# Mutating a minibinder against single-stranded DNA-binding protein

The starting design is a 74-residue minibinder with four helices and one strand, set against single-stranded DNA-binding protein.

Target: MNKIFLIGNLTKDPELTETSNGTSLCRFVIAVNRPYAPNGEVDYFNITVWRAVAESCGKFLKKGSKVAVSGSLQNRSYDDKDGIKRYVTDIVAGEVEFLSSKSASDNSSVNSEKAEKIQKLQIVPDDDDLPF

Starting design: SPEEERRERESLRAARRFLEALERGEPPAPEDVRILRAAGGDGLQIHLQDPAEAVNDPETRRVMIRMVRRALQQ

Backbone model:
């Protein structure tokens, strides 16, 4: 089985382009922090999407967007200009789900104190904190 | 190769435990998270930045359950 699932944030705006045949493709990189990593390690994944999914990604995604991606790994190699073989792993995504990026899109935020105050009231949110 | 088959079986078993934990509203076991992140391209891989978020954020939990369940049913 060749299936990979990712949840992470875009490192920069996606690049929407077309092939010479007019087929849409979109490329972006997702950052995924490793859980339980003592040094705060981050993995970066190169995502490629095609056609209608590519157009949606180009239209709606931007730096910091949180997504769930479902796709397949495609390994490739090439020789660099010095003749050294290099290996690259691409992820060809069949599905991209745009997640609510409330916390990520608020990174420069009003610091989410409004959301925290709502949690302290306990009545409004389905909040799983403490008070029960 | 026999080694690749063992890794694939291990990743599928870890994925089932992962799915069952999410369906129960429980965080996935750290061992299963590590197995799924380390699986090769011939297995099932899951990379997520915060396993507790997969449980505590309803949108993320629903998406993860849907995607993983679909993959396991083929």
């Amino acid at each position: 089985m060749n299936k990979i699932f990712l949840i992470g944030n875009l490192t920069k705006d996606p690049e929407l382009t077309e092939t010479s045949n007019g087929t849409s493709l979109c490329r972006f990189v997702i950052a995924v922090n490793r859980p339980y990593a003592p040094n705060g390690e981050v993995d970066y994944f190169n995502i490629t999407v095609w056609r209608a999914v590519a157009e949606s990604c180009g239209k709606f995604l931007k730096k910091g967007s949180k997504v769930a991606v479902s796709g397949s790994l495609q390994n490739r190699s090439y020789d660099d200009k010095d003749g050294i073989k290099r290996y690259v792993t691409d992820i060809v995504a069949g599905e991209v789900e745009f997640l609510s990026s409330k916390s990520a899109s608020d990174n420069s935020s009003v610091n989410s104190e409004k959301a925290e105050k709502i949690q302290k009231l306990q009545i409004v949110p389905d909040d799983d904190d403490l008070p029960f | 190769s026999p080694e690749e088959e063992r890794r694939e079986r291990e990743s599928l078993r870890a994925a089932r435990r992962f799915l069952e934990a999410l369906e129960r509203g429980e965080p996935p076991a750290p061992e299963d998270v590590r197995i799924l992140r380390a699986a090769g391209g011939d297995g099932l891989q899951i990379h997520l930045q915060d396993p507790a978020e997969a449980v505590n954020d309803p949108e993320t939990r629903r998406v993860m359950i849907r995607m993983v369940r679909r993959a396991l049913q083929q």

The binder's strand, L44 to L48, pairs with the target's first strand through backbone hydrogen bonds to K3, F5 and I7. Helix 4 lies across target F5, I7 and A68 and forms salt bridges with E95 and E97. Helices 2 and 3 meet the target's R34–Y36 loop, and helix 1 reaches its M1.

All structures and binding effects here are computed, not measured. Each mutant is made from and compared with the template, the best design so far.

## Q45E and L48V

Q45 pairs its backbone with target K3 and F5 and rests on I4, while L48 only grazes target I7 and V32–P35. Together, the mutations have no predicted effect on binding. E45 keeps the glutamine's contacts and V48 settles on I7, while the binder's D42 and L44 lose hold of target M1. The template stays.

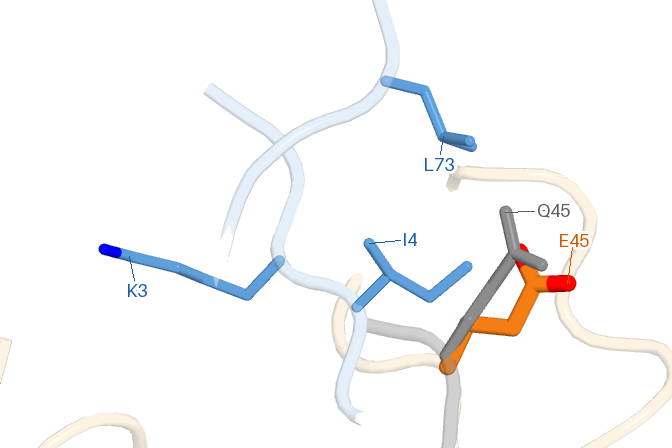
Q45E near target K3, I4 and L73, with the old side chain gray, the new one orange and target residues blue. Each close-up shows one of several predicted models, with close polar atoms joined by dashes; a bond that most other predictions lack is treated as absent in the text.

## Q45E

Here Q45, lying on target I4, changes alone. The mutation is computed to be neutral for binding. The strand pairing survives, probably because it depends on backbone atoms and glutamate is shaped much like glutamine.

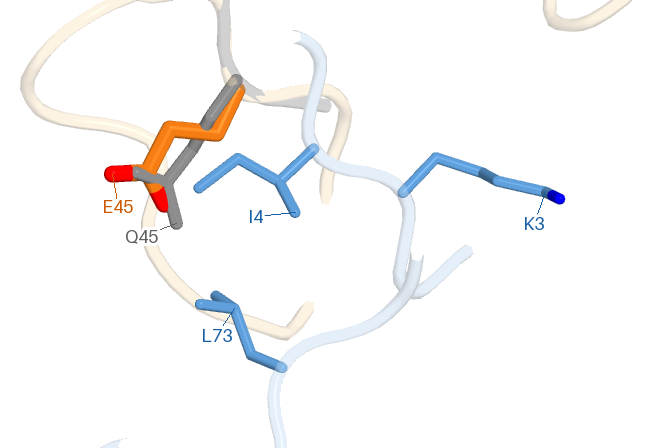
Q45E with target K3, I4 and L73.

## R37D

R37, in helix 2, lies against target R34 despite their shared positive charge. The predicted interface with R37D is far worse than the template's. D37 forms a salt bridge with R34 but also sits near the target's negative D43. The long arginine's packing may be worth more than a matched charge.

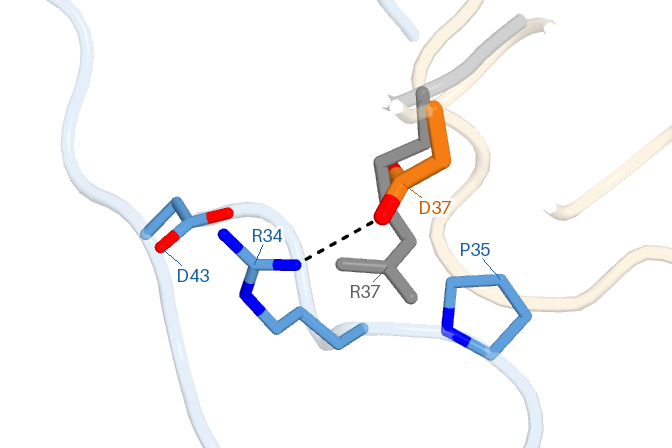
R37D with target R34, P35 and D43.

## H47M

H47 pairs its backbone with target F5 and I7 and nestles against I4, L6 and F45. After H47M, the binder is expected to hold on about as tightly as the template. Methionine keeps all these contacts, suggesting that a flexible nonpolar chain can stand in for the ring.

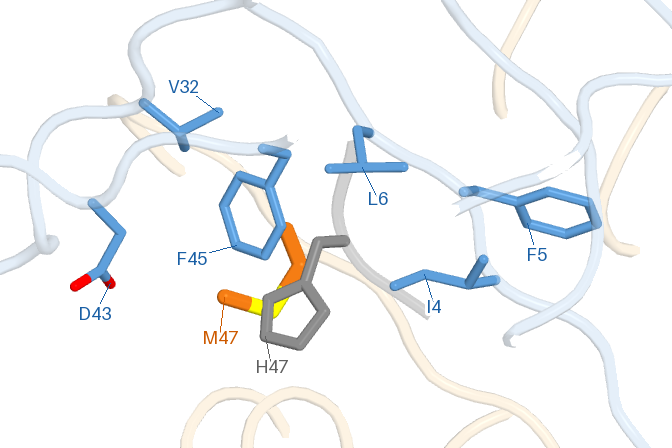
H47M among target I4, L6, V32 and F45.

## R37D and D42L

R37 leans on target R34, and the loop residue D42 makes a backbone hydrogen bond to target M1. Carrying both mutations, the binder is predicted to bind far worse than the template. D37 merely brushes target P35, and L42 has no lasting contact. R37D was already costly alone, so the share due to D42L is unclear.

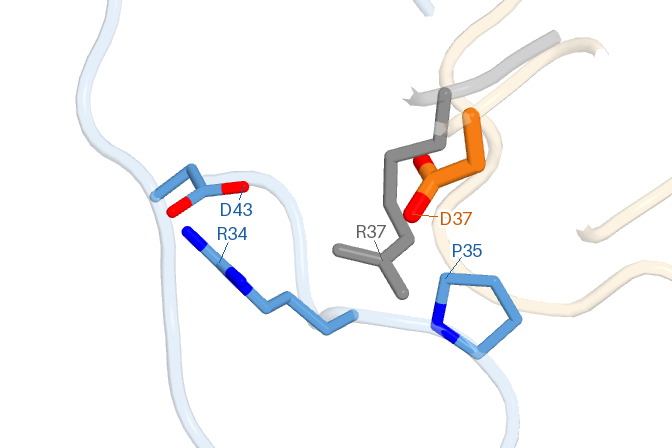
R37D in the double mutant, with target R34, P35 and D43.

## L44I

L44 begins the binder's strand and touches target M1 and F5. L44I improves predicted binding. Isoleucine keeps both contacts, while the binder's G43 gains a backbone hydrogen bond to target K3 and its M67 reaches target V69. Beta-branched residues favor strands, so I44 may steady the pairing. This mutant becomes the template.

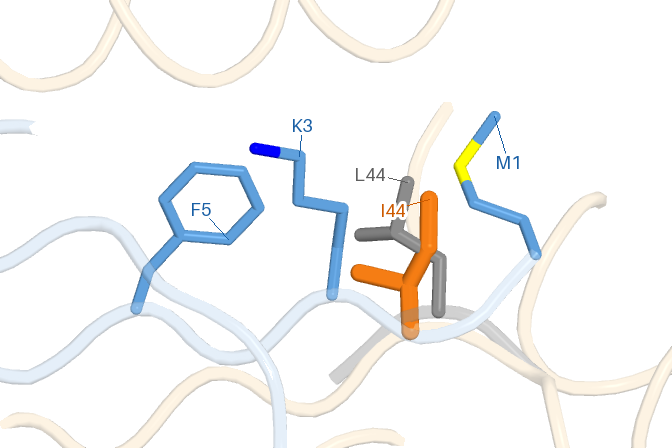
L44I with target M1, K3 and F5.

## T60Y

T60, in helix 4, makes only glancing contact with target I7 and L99. T60Y is computed to be unfavorable for binding. The tyrosine lies against I7, K66 and L99 and hydrogen-bonds to K66. These added contacts do not explain the loss.

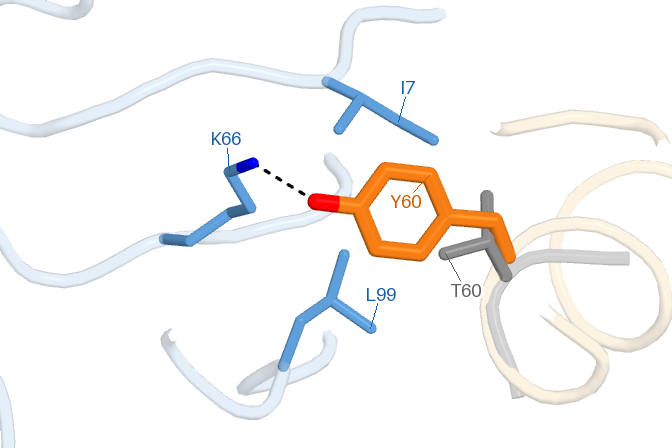
T60Y with target I7, K66 and L99.

## Q49D and R70H

Q49, just past the strand, touches target V32 and N33, and R70 in helix 4 forms a salt bridge with target E95. The pair's predicted interface is better than the template's. D49 forms a salt bridge with target K66, while H70 has no persistent contact. The new bridge may help, but neither mutation is tested alone. Both pass into the template.

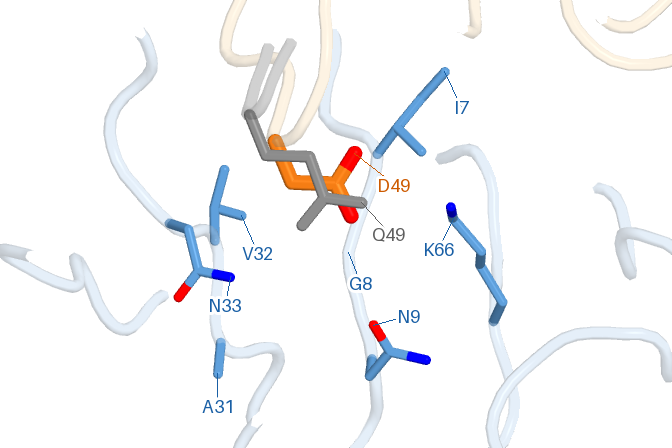
Q49D with target I7, N9, V32, N33 and K66.

## H47Y

H47 sits against target I4, L6 and F45. After H47Y, the modelled binder holds on more loosely than the template. Tyrosine keeps the same partners and backbone bonds, so the contacts give no clear cause. Its larger, rigid ring may fit less easily than histidine or methionine.

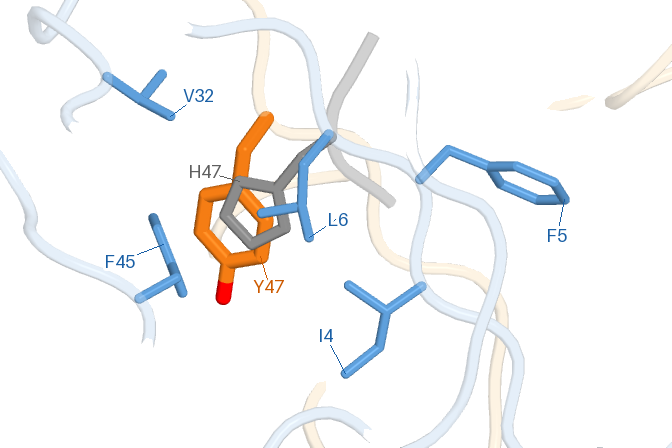
H47Y among target I4, L6, V32 and F45.

## L12F and P28D

L12, in helix 1, rests on target M1, and the loop residue P28 skims target Y36. Carrying L12F and P28D, the binder is expected to bind far worse than the template. F12 still meets M1 and D28 hydrogen-bonds to Y36, but the binder's V33 loses that tyrosine. Added bulk or the missing proline could disturb the helices; the two effects cannot be separated.

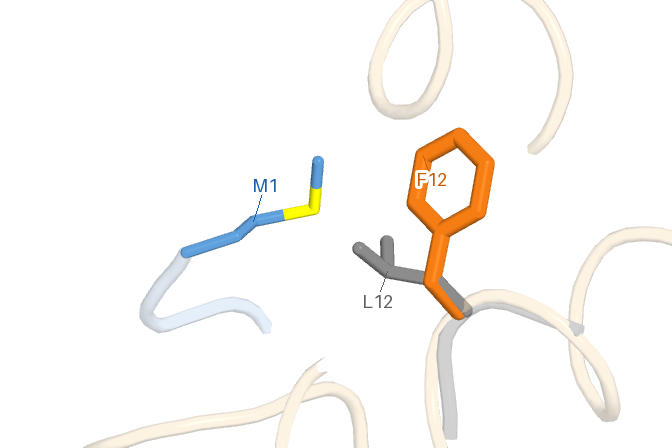
L12F beside target M1, with the old binder superimposed on the new pose.

## Q45E

In the current template, Q45 still pairs with target K3 and F5 and touches I4. Q45E has no predicted effect on binding. E45 keeps those contacts, and the binder's D42 loses its backbone bond to target M1 at no evident cost.

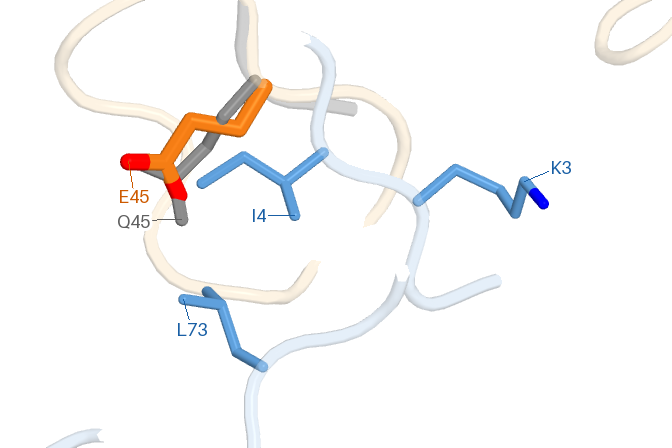
Q45E on the current template, with target K3, I4 and L73.

## H47V

The H47 side chain spans target I4, L6 and F45. H47V is predicted to be unfavorable for binding. Valine keeps the backbone bonds, L6 and F45, but trades I4 for V32. Taken with methionine and tyrosine, this suggests a site that needs reach without too much rigid bulk.

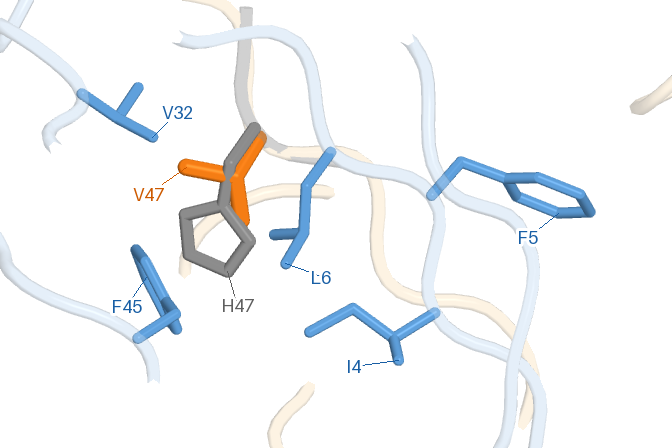
H47V among target I4, L6, V32 and F45.

## Q45H

Q45 lays an unbranched stem over target I4. The computed interface with Q45H is far worse than the template's. Histidine keeps the pairing and adds target L73, but the binder's L12, V33 and R37 lose target M1, Y36 and R34, respectively. The ring may shift the binder enough to loosen its helices from the target.

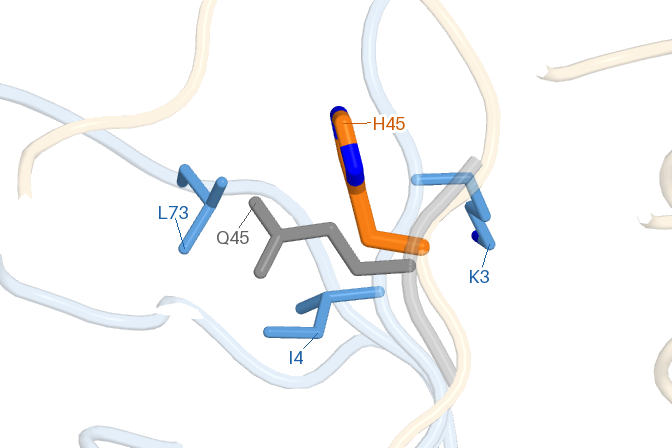
Q45H with target K3, I4 and L73.

## M64R

M64, in helix 4, makes a hydrophobic contact with target I7. After M64R, the predicted hold is far looser than the template's. The mutant cannot be placed reliably on the target, so its contacts are unknown. Burying a charge against a nonpolar surface is a plausible cause.

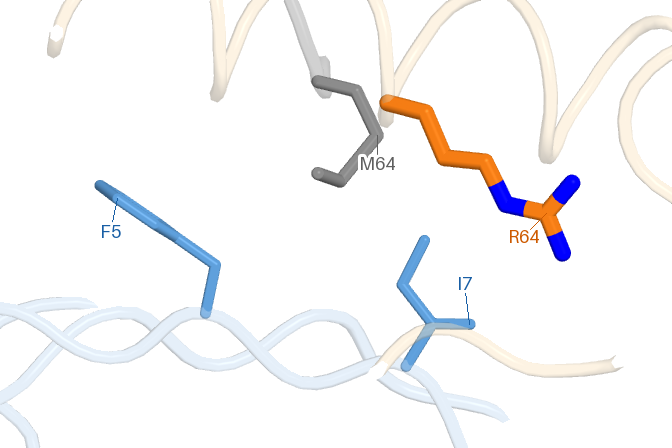
M64R with target F5 and I7.

## M67W

M67, in helix 4, covers target F5, A68, V69, S70 and E95. Carrying M67W, the binder is predicted to bind better than the template. Tryptophan keeps these partners, adds E97 and hydrogen-bonds to E95, although the binder's E59 loses its bonds to target S100. The broad indole probably suits a patch with a nonpolar center and an acidic rim. This mutant becomes the template.

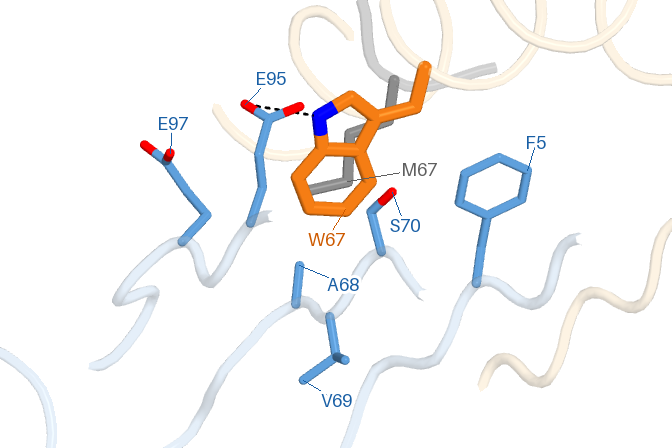
M67W against target F5, A68, V69, S70, E95 and E97.

## R37Y and V68A

R37 lies along target R34, and V68 in helix 4 touches target F5. Together, the mutations greatly weaken predicted binding. Y37 meets target R34 and P35 and hydrogen-bonds to D43, while the shortened residue 68 lets go of F5. The binder's L48 also loses target I7, and its D49 loses the bridge to K66. Either mutation could be responsible.

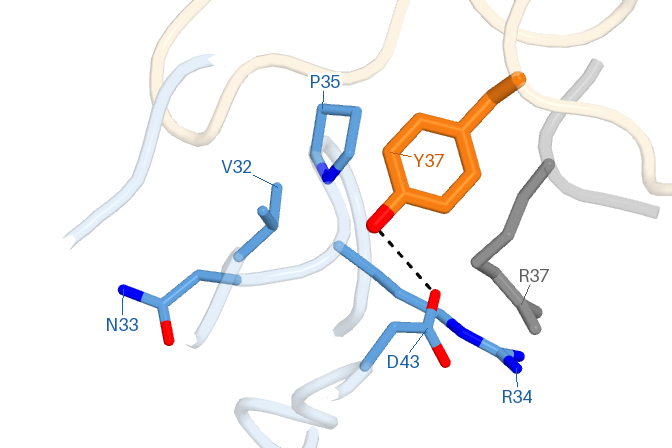
R37Y with target N33, R34, P35 and D43.

## Q45M

Q45 touches target I4 from the paired strand. Q45M is expected to be neutral for binding. Methionine keeps the pairing and reaches target L73, as histidine did. Flexibility therefore seems to matter more here than polarity or charge.

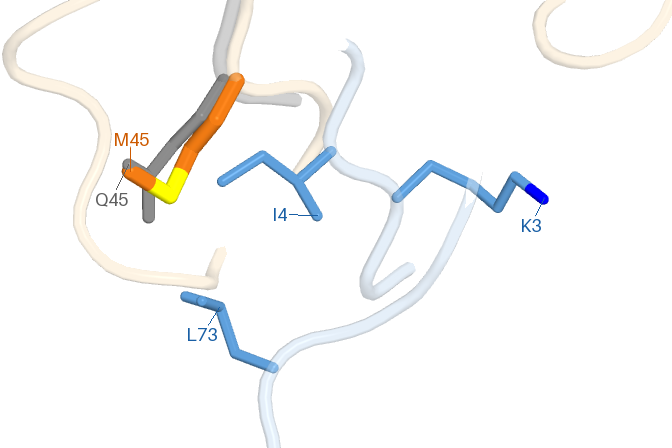
Q45M with target K3, I4 and L73.

## E53I

E53, in helix 3, forms a salt bridge with target K66. The modelled interface with E53I is about as good as the template's. I53 makes no stable contact, so this bridge looks dispensable, perhaps because the binder's D49 also pairs with K66.

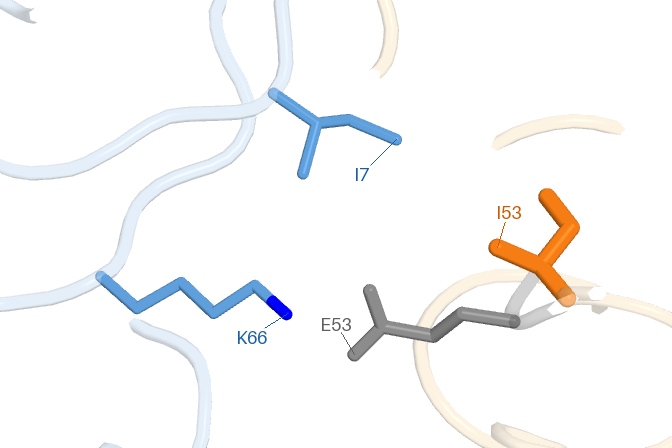
E53I with target I7 and K66.

## I46M

I46, in mid-strand, rests on target F5. After I46M, the binder is computed to hold on about as tightly as the template. Methionine also meets F5, so either nonpolar side chain appears to serve. The template stays.

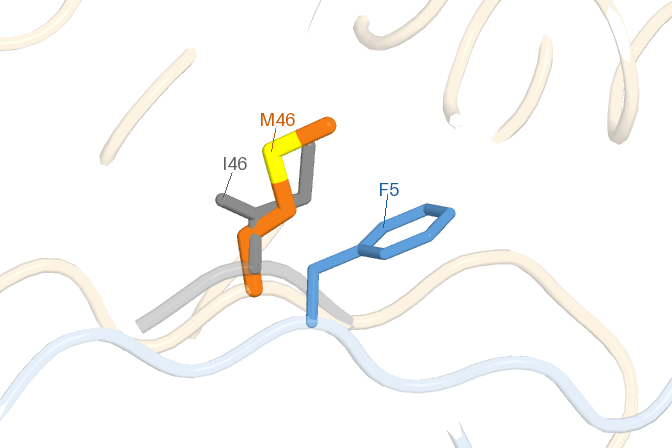
I46M beside target F5.

## The best design

The best design carries L44I, Q49D, M67W and R70H. It is predicted to bind far better than the start, with a confidently modelled interface.

Final design: SPEEERRERESLRAARRFLEALERGEPPAPEDVRILRAAGGDGIQIHLDDPAEAVNDPETRRVMIRWVRHALQQ

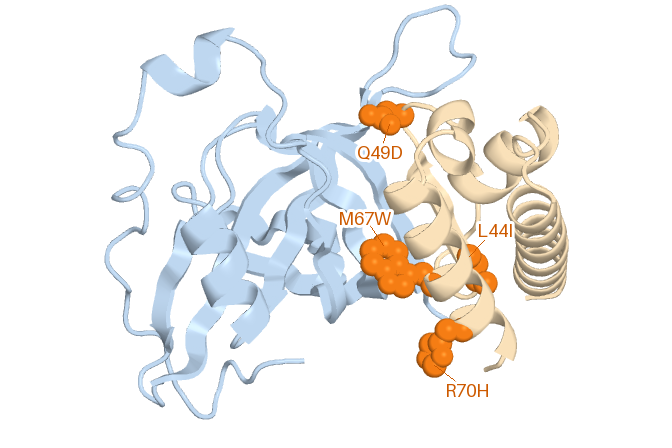
The final complex, with the target pale blue, the binder pale orange and side chains that differ from the start as orange spheres.

## What this target wants

The predictions favor a binder strand that pairs with target K3, F5 and I7, backed by nonpolar side chains around F5 and I7. Along that strand, they favor isoleucine over leucine at 44 and accept isoleucine or methionine at 46. Position 45 takes flexible glutamine, glutamate or methionine, but not histidine. Position 47 takes histidine or methionine, with tyrosine and valine both disfavored.

In helix 4, the predictions favor tryptophan at 67, spanning target F5 and the acidic rim at E95 and E97. They prefer methionine to arginine at 64 and threonine to tyrosine at 60. Valine at 68 is worth retaining, though it is changed only in a pair.

Charge matching is a less dependable guide. Aspartate at 49, facing target K66, is favored in combination with histidine at 70, while the salt bridge from 53 is optional. Arginine is best kept at 37 despite facing target R34, since every mutant replacing it is predicted to bind far worse. The paired L12F and P28D change is also one to avoid. In these models, extra contacts alone do not make a better binder, and several large losses coincide with contacts slipping far from the mutation.